# Reading a nanobody interface on a YciI family protein, one replacement at a time

## The two sequences

The target is a YciI family protein from Bacillaceae; the sequence shown may be only one domain of it. The binder is a nanobody of 120 residues. Both chains are numbered sequentially from their first residue, so antibody numbering schemes do not apply.

Target: MAYFAAILEMKQKELNDLYRPQHLEFLKQLEKEGKVYKKGPFLDGSGGLVIYIADNYDEAKLLAEQDPYIIYGVRSLDLRQWGIV

Starting nanobody: QVQLQESGGGLVQAGGSLRLSCAASGRTSGLKAMAWFRQTPGKEREFVAAIDWIDGSTLYADSVKGRLTISRGNAKNTVSLQMNVLKPDDTAVYYCAATVDPDDWDYRYWGQGTQVTVSS

Predicted complex (target, then binder):
């Protein structure tokens, strides 16, 4: 079980409002399943961060790519394993 | 729903100072951050400064660092932008913005803007 940082950089700003409800519901469901450690926006408005909990990178990638923001091209995904201290 | 109202804009000579204020009202529980952006005609909005509402930490765009200061205002749910050594390039409409949990990906709420004009 490990931690994975998903950096969600804004890509198509005009689509963000359209898909926000689906994105929030996606994260809410994964939080209930214990698969999200923390999340929040970058304060400069450039995007946000989701920290996934998964057994390995491939599992984290499968989770992150189900995000409506990623599916519909609203934001880009930069996914990295995070050595939390 | 959160409503934002800016004040303090106006005309000022180059080298002068101006203090902008923004008040948040409505459903402000969960307020996460407040920020200032600015926009000139024909350009995208530019990030200026932000303050985290939980821990009070601040972030500045490189272009304004050392001249502009964001802080919490004296009134409840207000933020200020102190603008010093103003230049004509600072001329813009300044927008106040806020993000509220669980809306963690953008500034969802925006004010109507206040014009700042810096004359040479």
């Amino acid at each position: 079980m490990a931690y994975f940082a998903a950096i969600l950089e804004m890509k198509q700003k005009e689509l963000n409002d359209l898909y926000r409800p689906q994105h929030l519901e996606f994260l809410k469901q994964l939080e209930k399943e214990g698969k999200v450690y923390k999340k929040g926006p970058f304060l400069d408005g450039s995007g946000g961060l989701v920290i996934y909990i998964a057994d390995n990178y491939d599992e984290a990638k499968l989770l992150a790519e189900q995000d409506p923001y990623i599916i519909y091209g609203v934001r880009s995904l930069d996914l990295r394993q995070w050595g939390i201290v | 729903q959160v409503q934002l109202q800016e004040s303090g804009g106006g005309l000022v000579q180059a080298g002068g100072s101006l203090r902008l204020s923004c008040a948040a009202s409505g459903r402000t529980s969960g307020l996460k951050a407040m920020a200032w952006f600015r926009q000139t005609p024909g350009k995208e909005r530019e990030f200026v400064a932000a303050i985290d509402w939980i821990d009070g930490s601040t972030l500045y765009a490189d272009s304004v660092k050392g001249r502009l200061t964001i802080s919490r205002g004296n009134a409840k749910n207000t933020v200020s932008l102190q603008m010093n050594v103003l230049k004509p390039d600072d001329t813009a409409v300044y927008y106040c913005a806020a993000t509220v949990d669980p809306d963690d990906w953008d500034y969802r709420y925006w004010g109507q803007g206040t014009q700042v004009t810096v004359s040479s």

The structures and binding effects described here are computed, plausible perhaps, but not measured.

## The site and the starting contacts

The target's site combines three surfaces. Its helices offer a mixed patch that includes Asn16, Asp17, Arg20, His23 and Leu27. Its strands add Lys39, Gly40, Pro41, Gly48 and Arg75, among others. Between them lies a short loop, Leu43 to Gly45.

In the starting model, the nanobody's CDR2 residues Ala50, Asp52 and Leu59 rest against target Leu43, and framework Phe47 sits against target Asp44. CDR3 does the rest. Trp105 lies among the helix and strand residues, Asp106 forms a salt bridge with target Arg20, Tyr107 reaches the Leu43 loop, and Arg108 lies near Arg20. Each variant below is compared with the baseline, meaning the best design so far.

## CDR2 and its CDR3 neighbors

Asp55Asn, in CDR2, is favored by the calculation and becomes the new baseline. Neither the old aspartate nor the new asparagine keeps a steady contact with the target. Elsewhere, binder Trp105 gains contact with target Leu8, and binder Asp106 is no longer close to the like-charged Asp17. These shifts are small and distant, so the local contacts do not explain the gain.

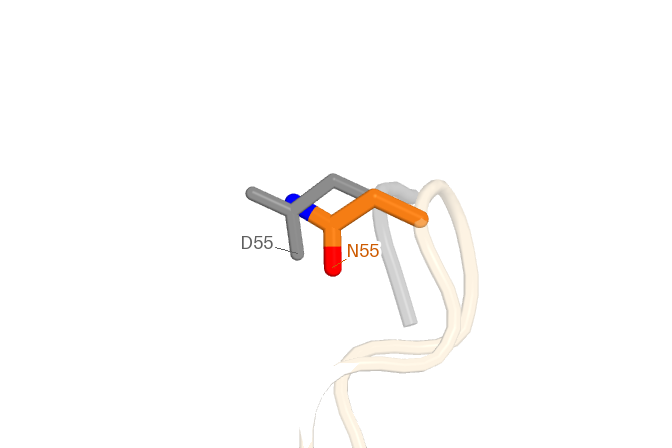
Asp55Asn in CDR2, with the old side chain in gray and the new one in orange; the target's residues are blue in these close-ups, but none is near enough to be drawn here. In every panel, a dashed line is a polar contact in that particular model; the description keeps to bonds found in a majority of the models.

Arg108Tyr, near the end of CDR3, is inferior by the score, so the baseline stands. Arginine lies against target Arg20, a pairing of like charges, and tyrosine keeps the contact without the charge. Binder Asp103 also gains a salt bridge with target Lys39, though it comes close to the acidic Glu31. Less repulsion and a new salt bridge might be expected to help, so the contacts leave this result unexplained.

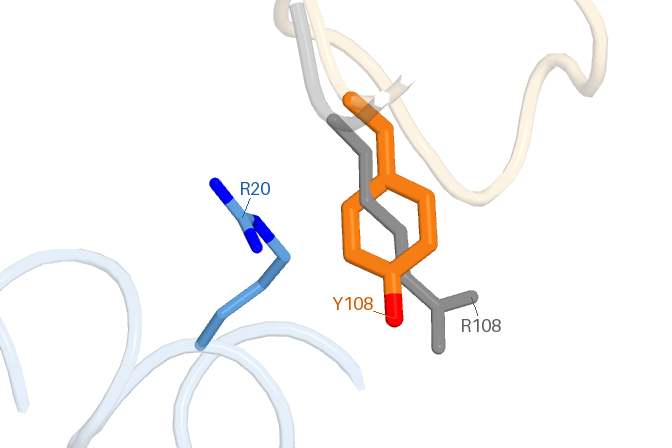
Arg108Tyr in CDR3, beside target Arg20.

Leu59Phe + Asp104Lys, one replacement in CDR2 and one in CDR3, strongly underperforms in silico and is not carried forward. In the baseline, Leu59 touches target Leu43 and Asp44, while Asp104 has no steady partner. With both changes, the model no longer places the nanobody on the target with confidence, leaving no new contacts to interpret. The larger ring and the reversed charge are both possible causes, and this variant cannot separate them.

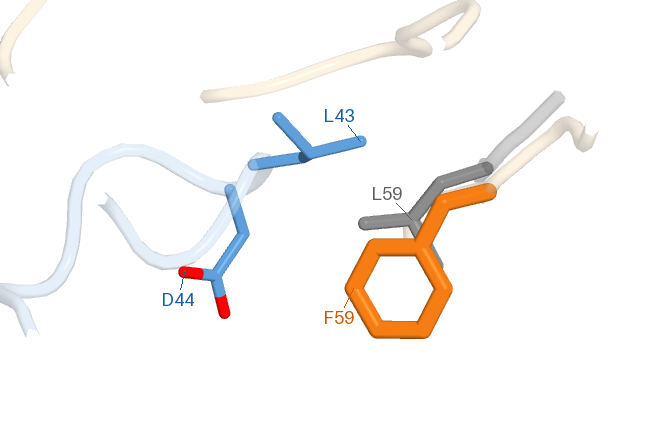
Leu59Phe in CDR2, beside target Leu43 and Asp44.

## The CDR3 stretch from 106 to 108

Asp106Gln is disfavored by the calculation, and the baseline is kept. The aspartate hydrogen-bonds to target Asn16 and forms salt bridges with Arg20 and Arg75; the glutamine has only a hydrogen bond to Asp17. Neighboring Trp105 also loses its contacts with Leu8 and Leu49 and its hydrogen bond to His23. Glutamine carries no charge to pair with the arginines, which may contribute alongside the disturbance at Trp105.

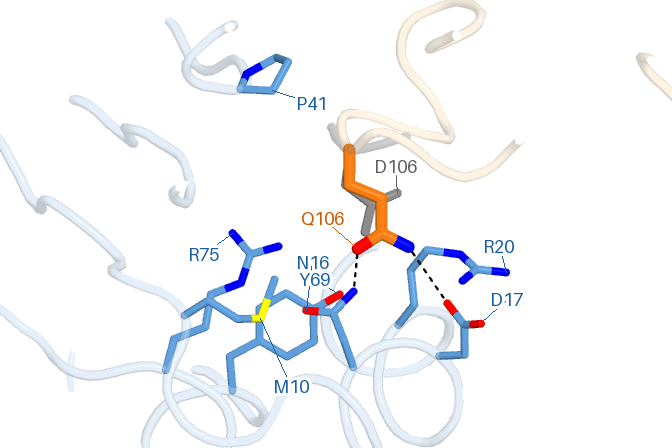
Asp106Gln in CDR3, with target Asn16, Asp17, Arg20 and Arg75 among the residues drawn.

Tyr107Leu is inferior by the score and is set aside. The tyrosine's side chain hydrogen-bonds to the backbone of target Leu43 and touches both Leu43 and Gly45. Leucine keeps only the Leu43 contact. Binder Leu59 lets go of Leu43 and Asp44, Trp105 loses Leu8, and framework Phe37 picks up Asp44. A leucine side chain cannot hydrogen-bond, so the lost polar contact may be part of the cost, together with the loosening at Leu59.

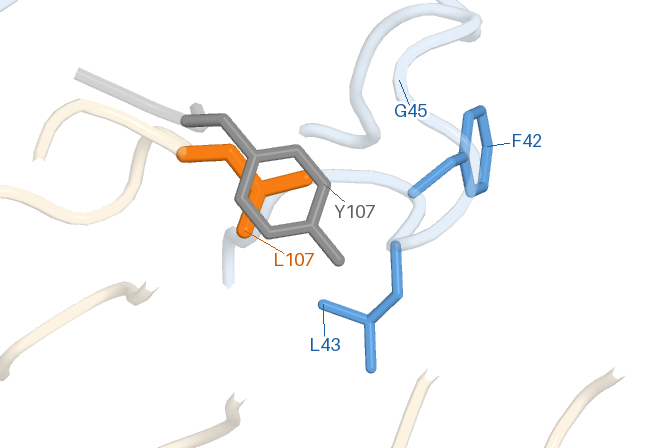
Tyr107Leu in CDR3, beside target Phe42, Leu43 and Gly45.

Arg108Gly comes out level with the baseline, which remains in place. Removing the side chain leaves only a slight touch on target Arg20. Trp105 loses contact with Leu8 and Gly48 and its hydrogen bond to His23, while the backbone of framework Arg45 gains a hydrogen bond to target Lys13. Since arginine faces another arginine here, its side chain probably contributes little on balance.

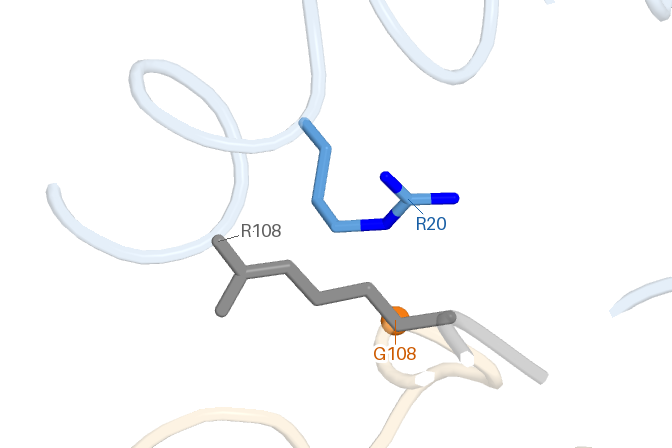
Arg108Gly in CDR3, beside target Arg20.

Asp106Gly is also neutral by the calculation, and the baseline does not change. Glycine gives up the hydrogen bond to target Asn16 and the salt bridges with Arg20 and Arg75, keeping only a faint contact with Pro41. Trp105 loses its hydrogen bond to His23, but its other contacts hold. Losing the acid therefore cannot by itself account for the glutamine result; how well Trp105 stays in place may matter too.

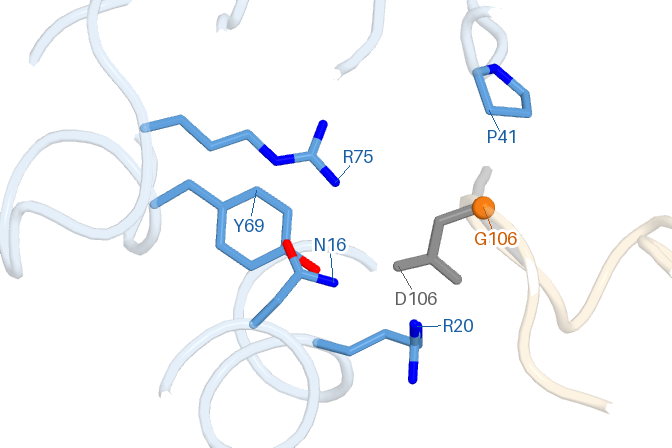
Asp106Gly in CDR3, with target Asn16, Arg20, Pro41, Tyr69 and Arg75.

Tyr107Lys performs about as well as the baseline in silico and is not adopted. Lysine leaves Leu43 and Gly45 and lies along target Arg20 instead, an unpromising neighbor for a positive charge. As with leucine, Leu59 loses its two loop contacts, Trp105 loses Leu8 and Phe37 gains Asp44. This time, however, Asp106 gains a hydrogen bond and contact with target Tyr69, which may offset the losses.

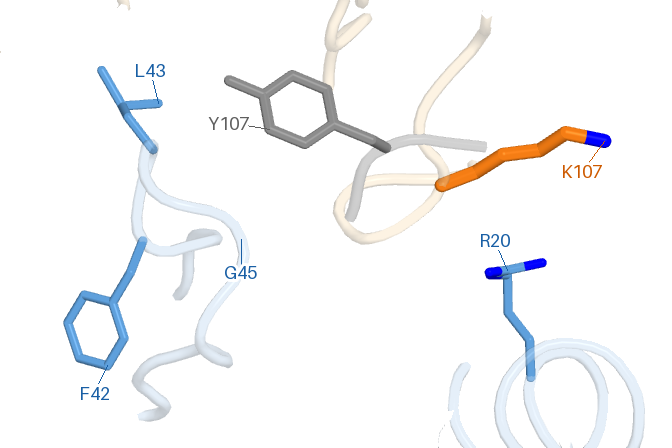
Tyr107Lys in CDR3, beside target Arg20, Phe42, Leu43 and Gly45.

Arg108Gln makes no clear difference to the score, and the baseline stays. Glutamine has no steady target contact, and the only other change is that Trp105 loses Leu27. Like glycine, it removes the positive charge near target Arg20 at no predicted cost, which again suggests that the arginine is dispensable.

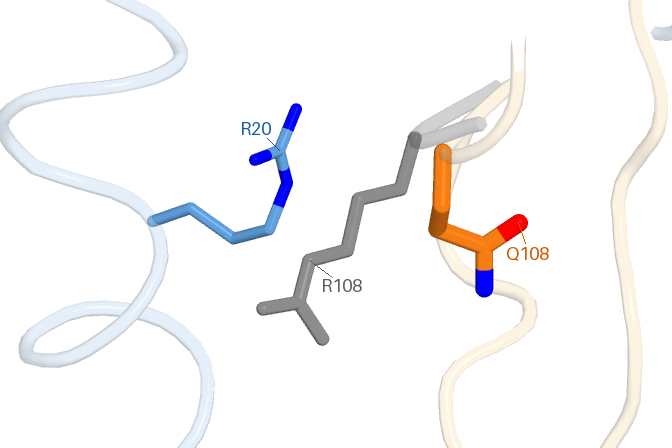
Arg108Gln in CDR3, beside target Arg20.

## Residue 105, between helix and strands

Trp105Met is strongly favored by the calculation and becomes the new baseline. Tryptophan spreads over target Leu8, His23, Leu27, Gly40, Pro41, Gly48, Leu49 and Val50, with a hydrogen bond to His23. Methionine touches fewer residues: His23, Leu27, Lys39, Gly40 and Gly48. The backbone at 105 now hydrogen-bonds to Arg75, and framework Glu44 gains contact with Lys13. More contact is evidently not the explanation; a slimmer, flexible, nonpolar side chain may simply fit this space better.

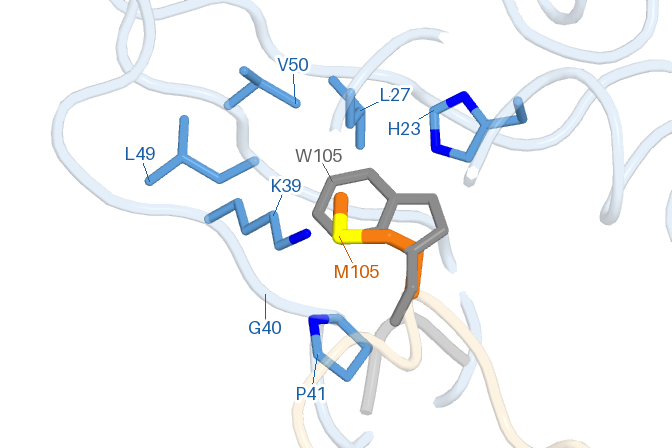
Trp105Met in CDR3, with target His23, Leu27, Lys39 and Gly40 among the residues drawn.

## The loop side and the arginine side

Asp52Ile + Asp106Glu is strongly disfavored by the calculation, and the methionine baseline is retained. Isoleucine makes fuller contact with target Leu43 than Asp52 did. Glutamate keeps the hydrogen bond to Asn16 and the salt bridge with Arg20, and adds one with Arg75. Against that, Ala33 loses Leu43 and Glu44 loses Lys13. The contacts do not account for so large a drop, nor do they show which replacement is responsible.

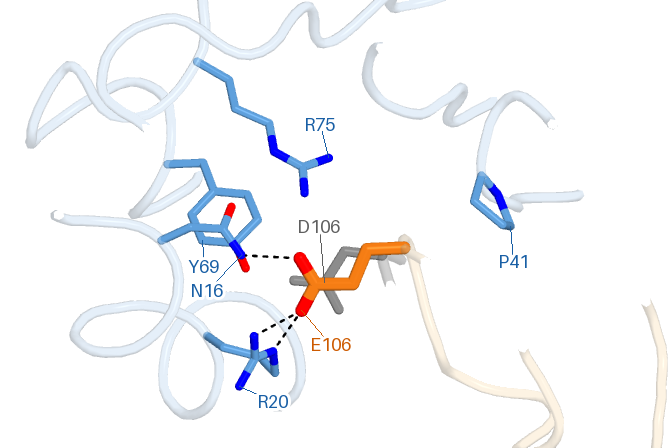
Asp106Glu in CDR3, with target Asn16, Arg20, Pro41, Tyr69 and Arg75.

Asp106Gly, now tried beside Met105, is inferior by the score, and the baseline stands. The hydrogen bond to target Asn16 and the salt bridge with Arg20 disappear, leaving a slight touch on Pro41. The same replacement was neutral beside Trp105. The acid's polar contacts may therefore count for more when the smaller methionine is next door.

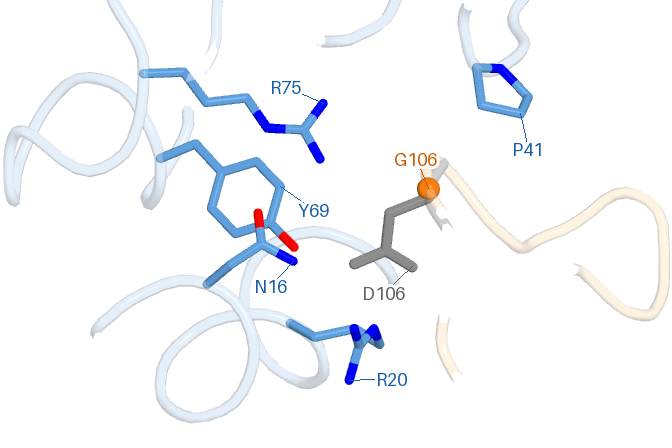
Asp106Gly beside Met105, with target Asn16, Arg20, Pro41, Tyr69 and Arg75.

Ile54Arg, in CDR2, scores on a par with the baseline and is not carried forward. Neither side chain has a steady contact with the target. Even a change from nonpolar to positively charged matters little here, probably because the position lies away from the interface.

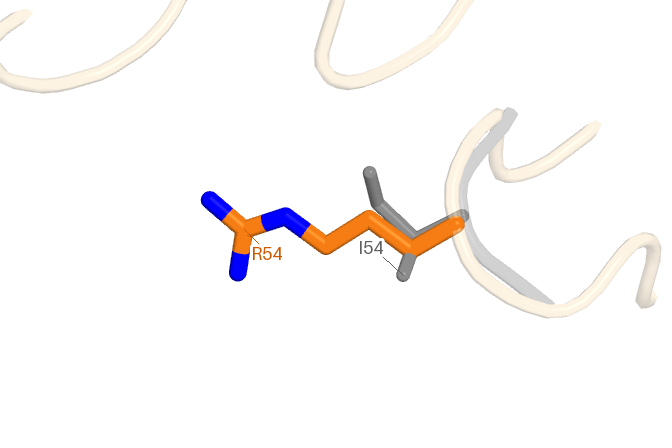
Ile54Arg in CDR2, where no target residue is near enough to be drawn.

Ala50Ile + Asp103Asn strongly underperforms in silico, so the baseline is unchanged. Ala50 rests on target Leu43, and Asp103 forms a salt bridge with Lys39 despite lying near Glu31. With both replaced, the model loses its confident placement. Isoleucine is bulkier and asparagine cannot form a salt bridge; either could be at fault, and the pair does not say which.

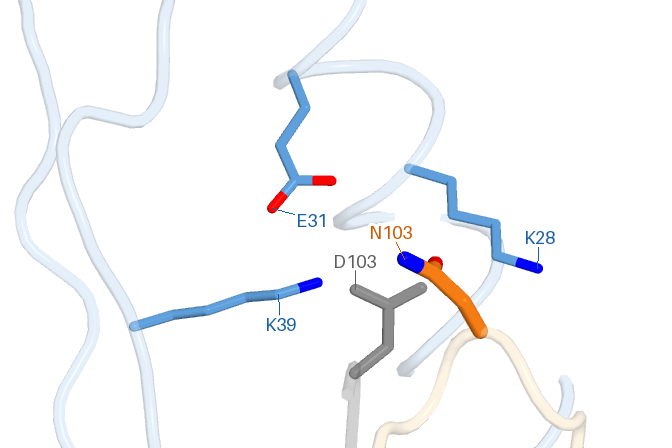
Asp103Asn in CDR3, with the variant laid onto the earlier design's pose, near target Lys28, Glu31 and Lys39.

## The center of CDR3 and its flanks

Met105Asn is strongly disfavored by the calculation and is dropped. Asparagine gains side-chain hydrogen bonds to target His23 and to the backbone of Gly40, and the backbone bond to Arg75 survives. Yet contact with Leu27, Lys39 and Gly48 is gone, and Glu44 loses Lys13. New polar contacts do not make up the difference, which suggests that this position needs a nonpolar side chain.

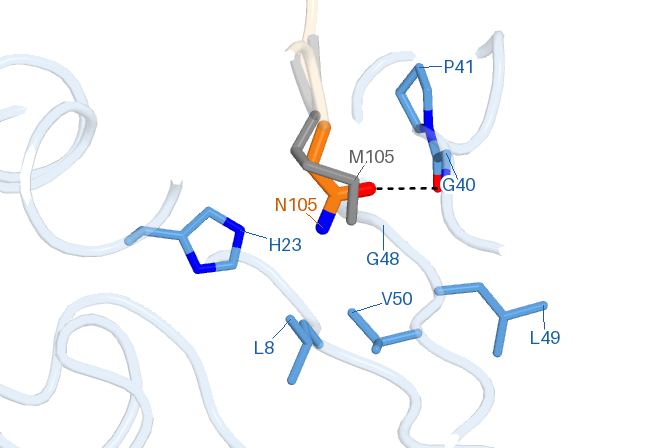
Met105Asn in CDR3, with target His23, Gly40, Pro41 and Gly48 among the residues drawn.

Asp104Arg is far inferior by the score, and the baseline remains. The aspartate only grazes target Gly40 and Pro41, but with arginine the model cannot settle on a confident placement. The site holds several basic residues, including Arg20 and Lys39, so reversing the charge may introduce repulsion.

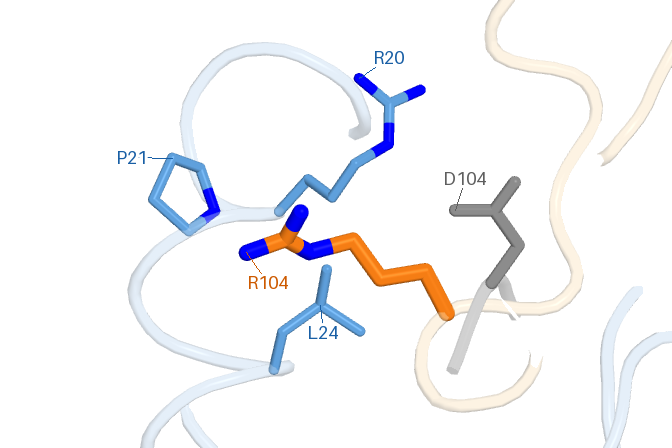
Asp104Arg in CDR3, with the variant laid onto the earlier design's pose, near target Arg20, Pro21 and Leu24.

Asp52Asn + Thr99Leu outperforms the baseline in silico and replaces it. Asn52 touches target Leu43 as lightly as Asp52 did. Leu99 makes fuller contact with Pro41, which threonine only brushed, while Glu44 loses its contact with Lys13. Nonpolar leucine against proline is a plausible source of the gain, but the two replacements were not tested apart.

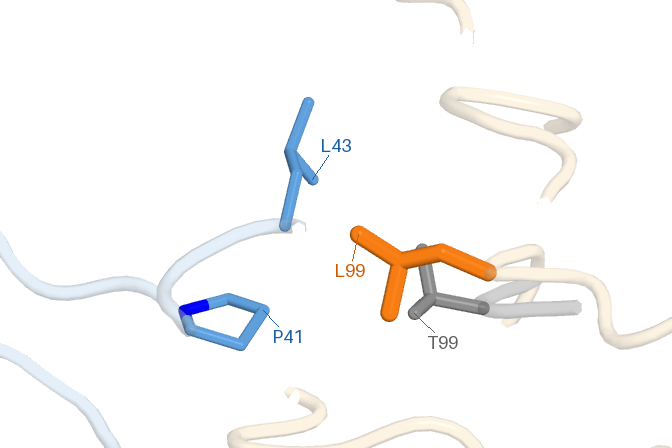
Thr99Leu in CDR3, beside target Pro41 and Leu43.

Asp106Asn is strongly disfavored by the calculation, and the baseline is kept. Asparagine is close to aspartate in size but uncharged. The hydrogen bond to target Asn16 and the salt bridge with Arg20 give way to glancing contacts with Met10, Asn16, Pro41, Gly45 and Arg75. With size nearly matched, the missing negative charge is the likeliest reason.

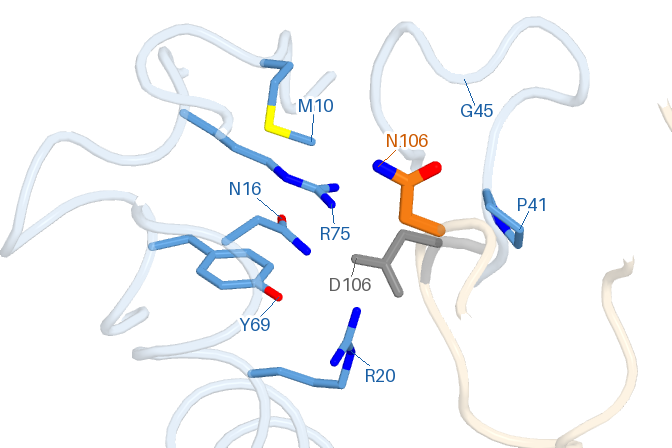
Asp106Asn in CDR3, with target Asn16, Arg20, Pro41 and Arg75 among the residues drawn.

## The assembled interface

The best design overall carries Asp52Asn, Asp55Asn, Thr99Leu and Trp105Met, and is strongly favored over the starting nanobody by the calculation.

Final nanobody: QVQLQESGGGLVQAGGSLRLSCAASGRTSGLKAMAWFRQTPGKEREFVAAINWINGSTLYADSVKGRLTISRGNAKNTVSLQMNVLKPDDTAVYYCAALVDPDDMDYRYWGQGTQVTVSS

In its model, Ala33, Ala50, Leu59 and Tyr107 gather around target Leu43, Leu99 covers Pro41, and Met105 sits between helix and strands. Glu44, Asp103 and Asp106 form salt bridges with Lys13, Lys39 and Arg20, respectively.

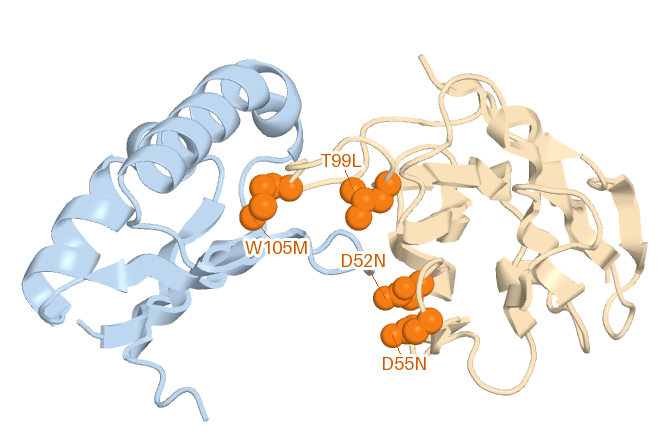
The whole final complex, with the target in pale blue, the nanobody in pale orange, and the side chains that differ from the start as orange spheres.

## What this target wants from a binder

The predictions favor a nonpolar, fairly slim side chain at 105, between the target's helix and strands: methionine is preferred to tryptophan, and asparagine fares badly. Beside it, 106 is best kept as aspartate, facing Asn16 and Arg20. With Met105 in place, both glycine and asparagine cost predicted binding; glutamate was tried only in a failing pair, so it remains unresolved.

Basic side chains at 104 are best avoided. Arginine alone does great predicted harm, and lysine appeared in another poor pair. At 107, tyrosine suits the Leu43 loop better than leucine, though lysine's neutral result shows that its hydrogen bond is not indispensable. Position 108 tolerates glycine and glutamine, but tyrosine is disfavored.

Around the edges, leucine at 99 is a promising partner for Pro41, with the credit shared with Asn52. Asparagine at 55 helps for reasons the contacts do not show, and 54 appears indifferent. Ala50 and Asp103 are safest left alone, since changing them together was costly and neither was tested by itself. The broader lesson is that counting contacts is not enough: here, fit and charge at the center of CDR3 track the predictions better.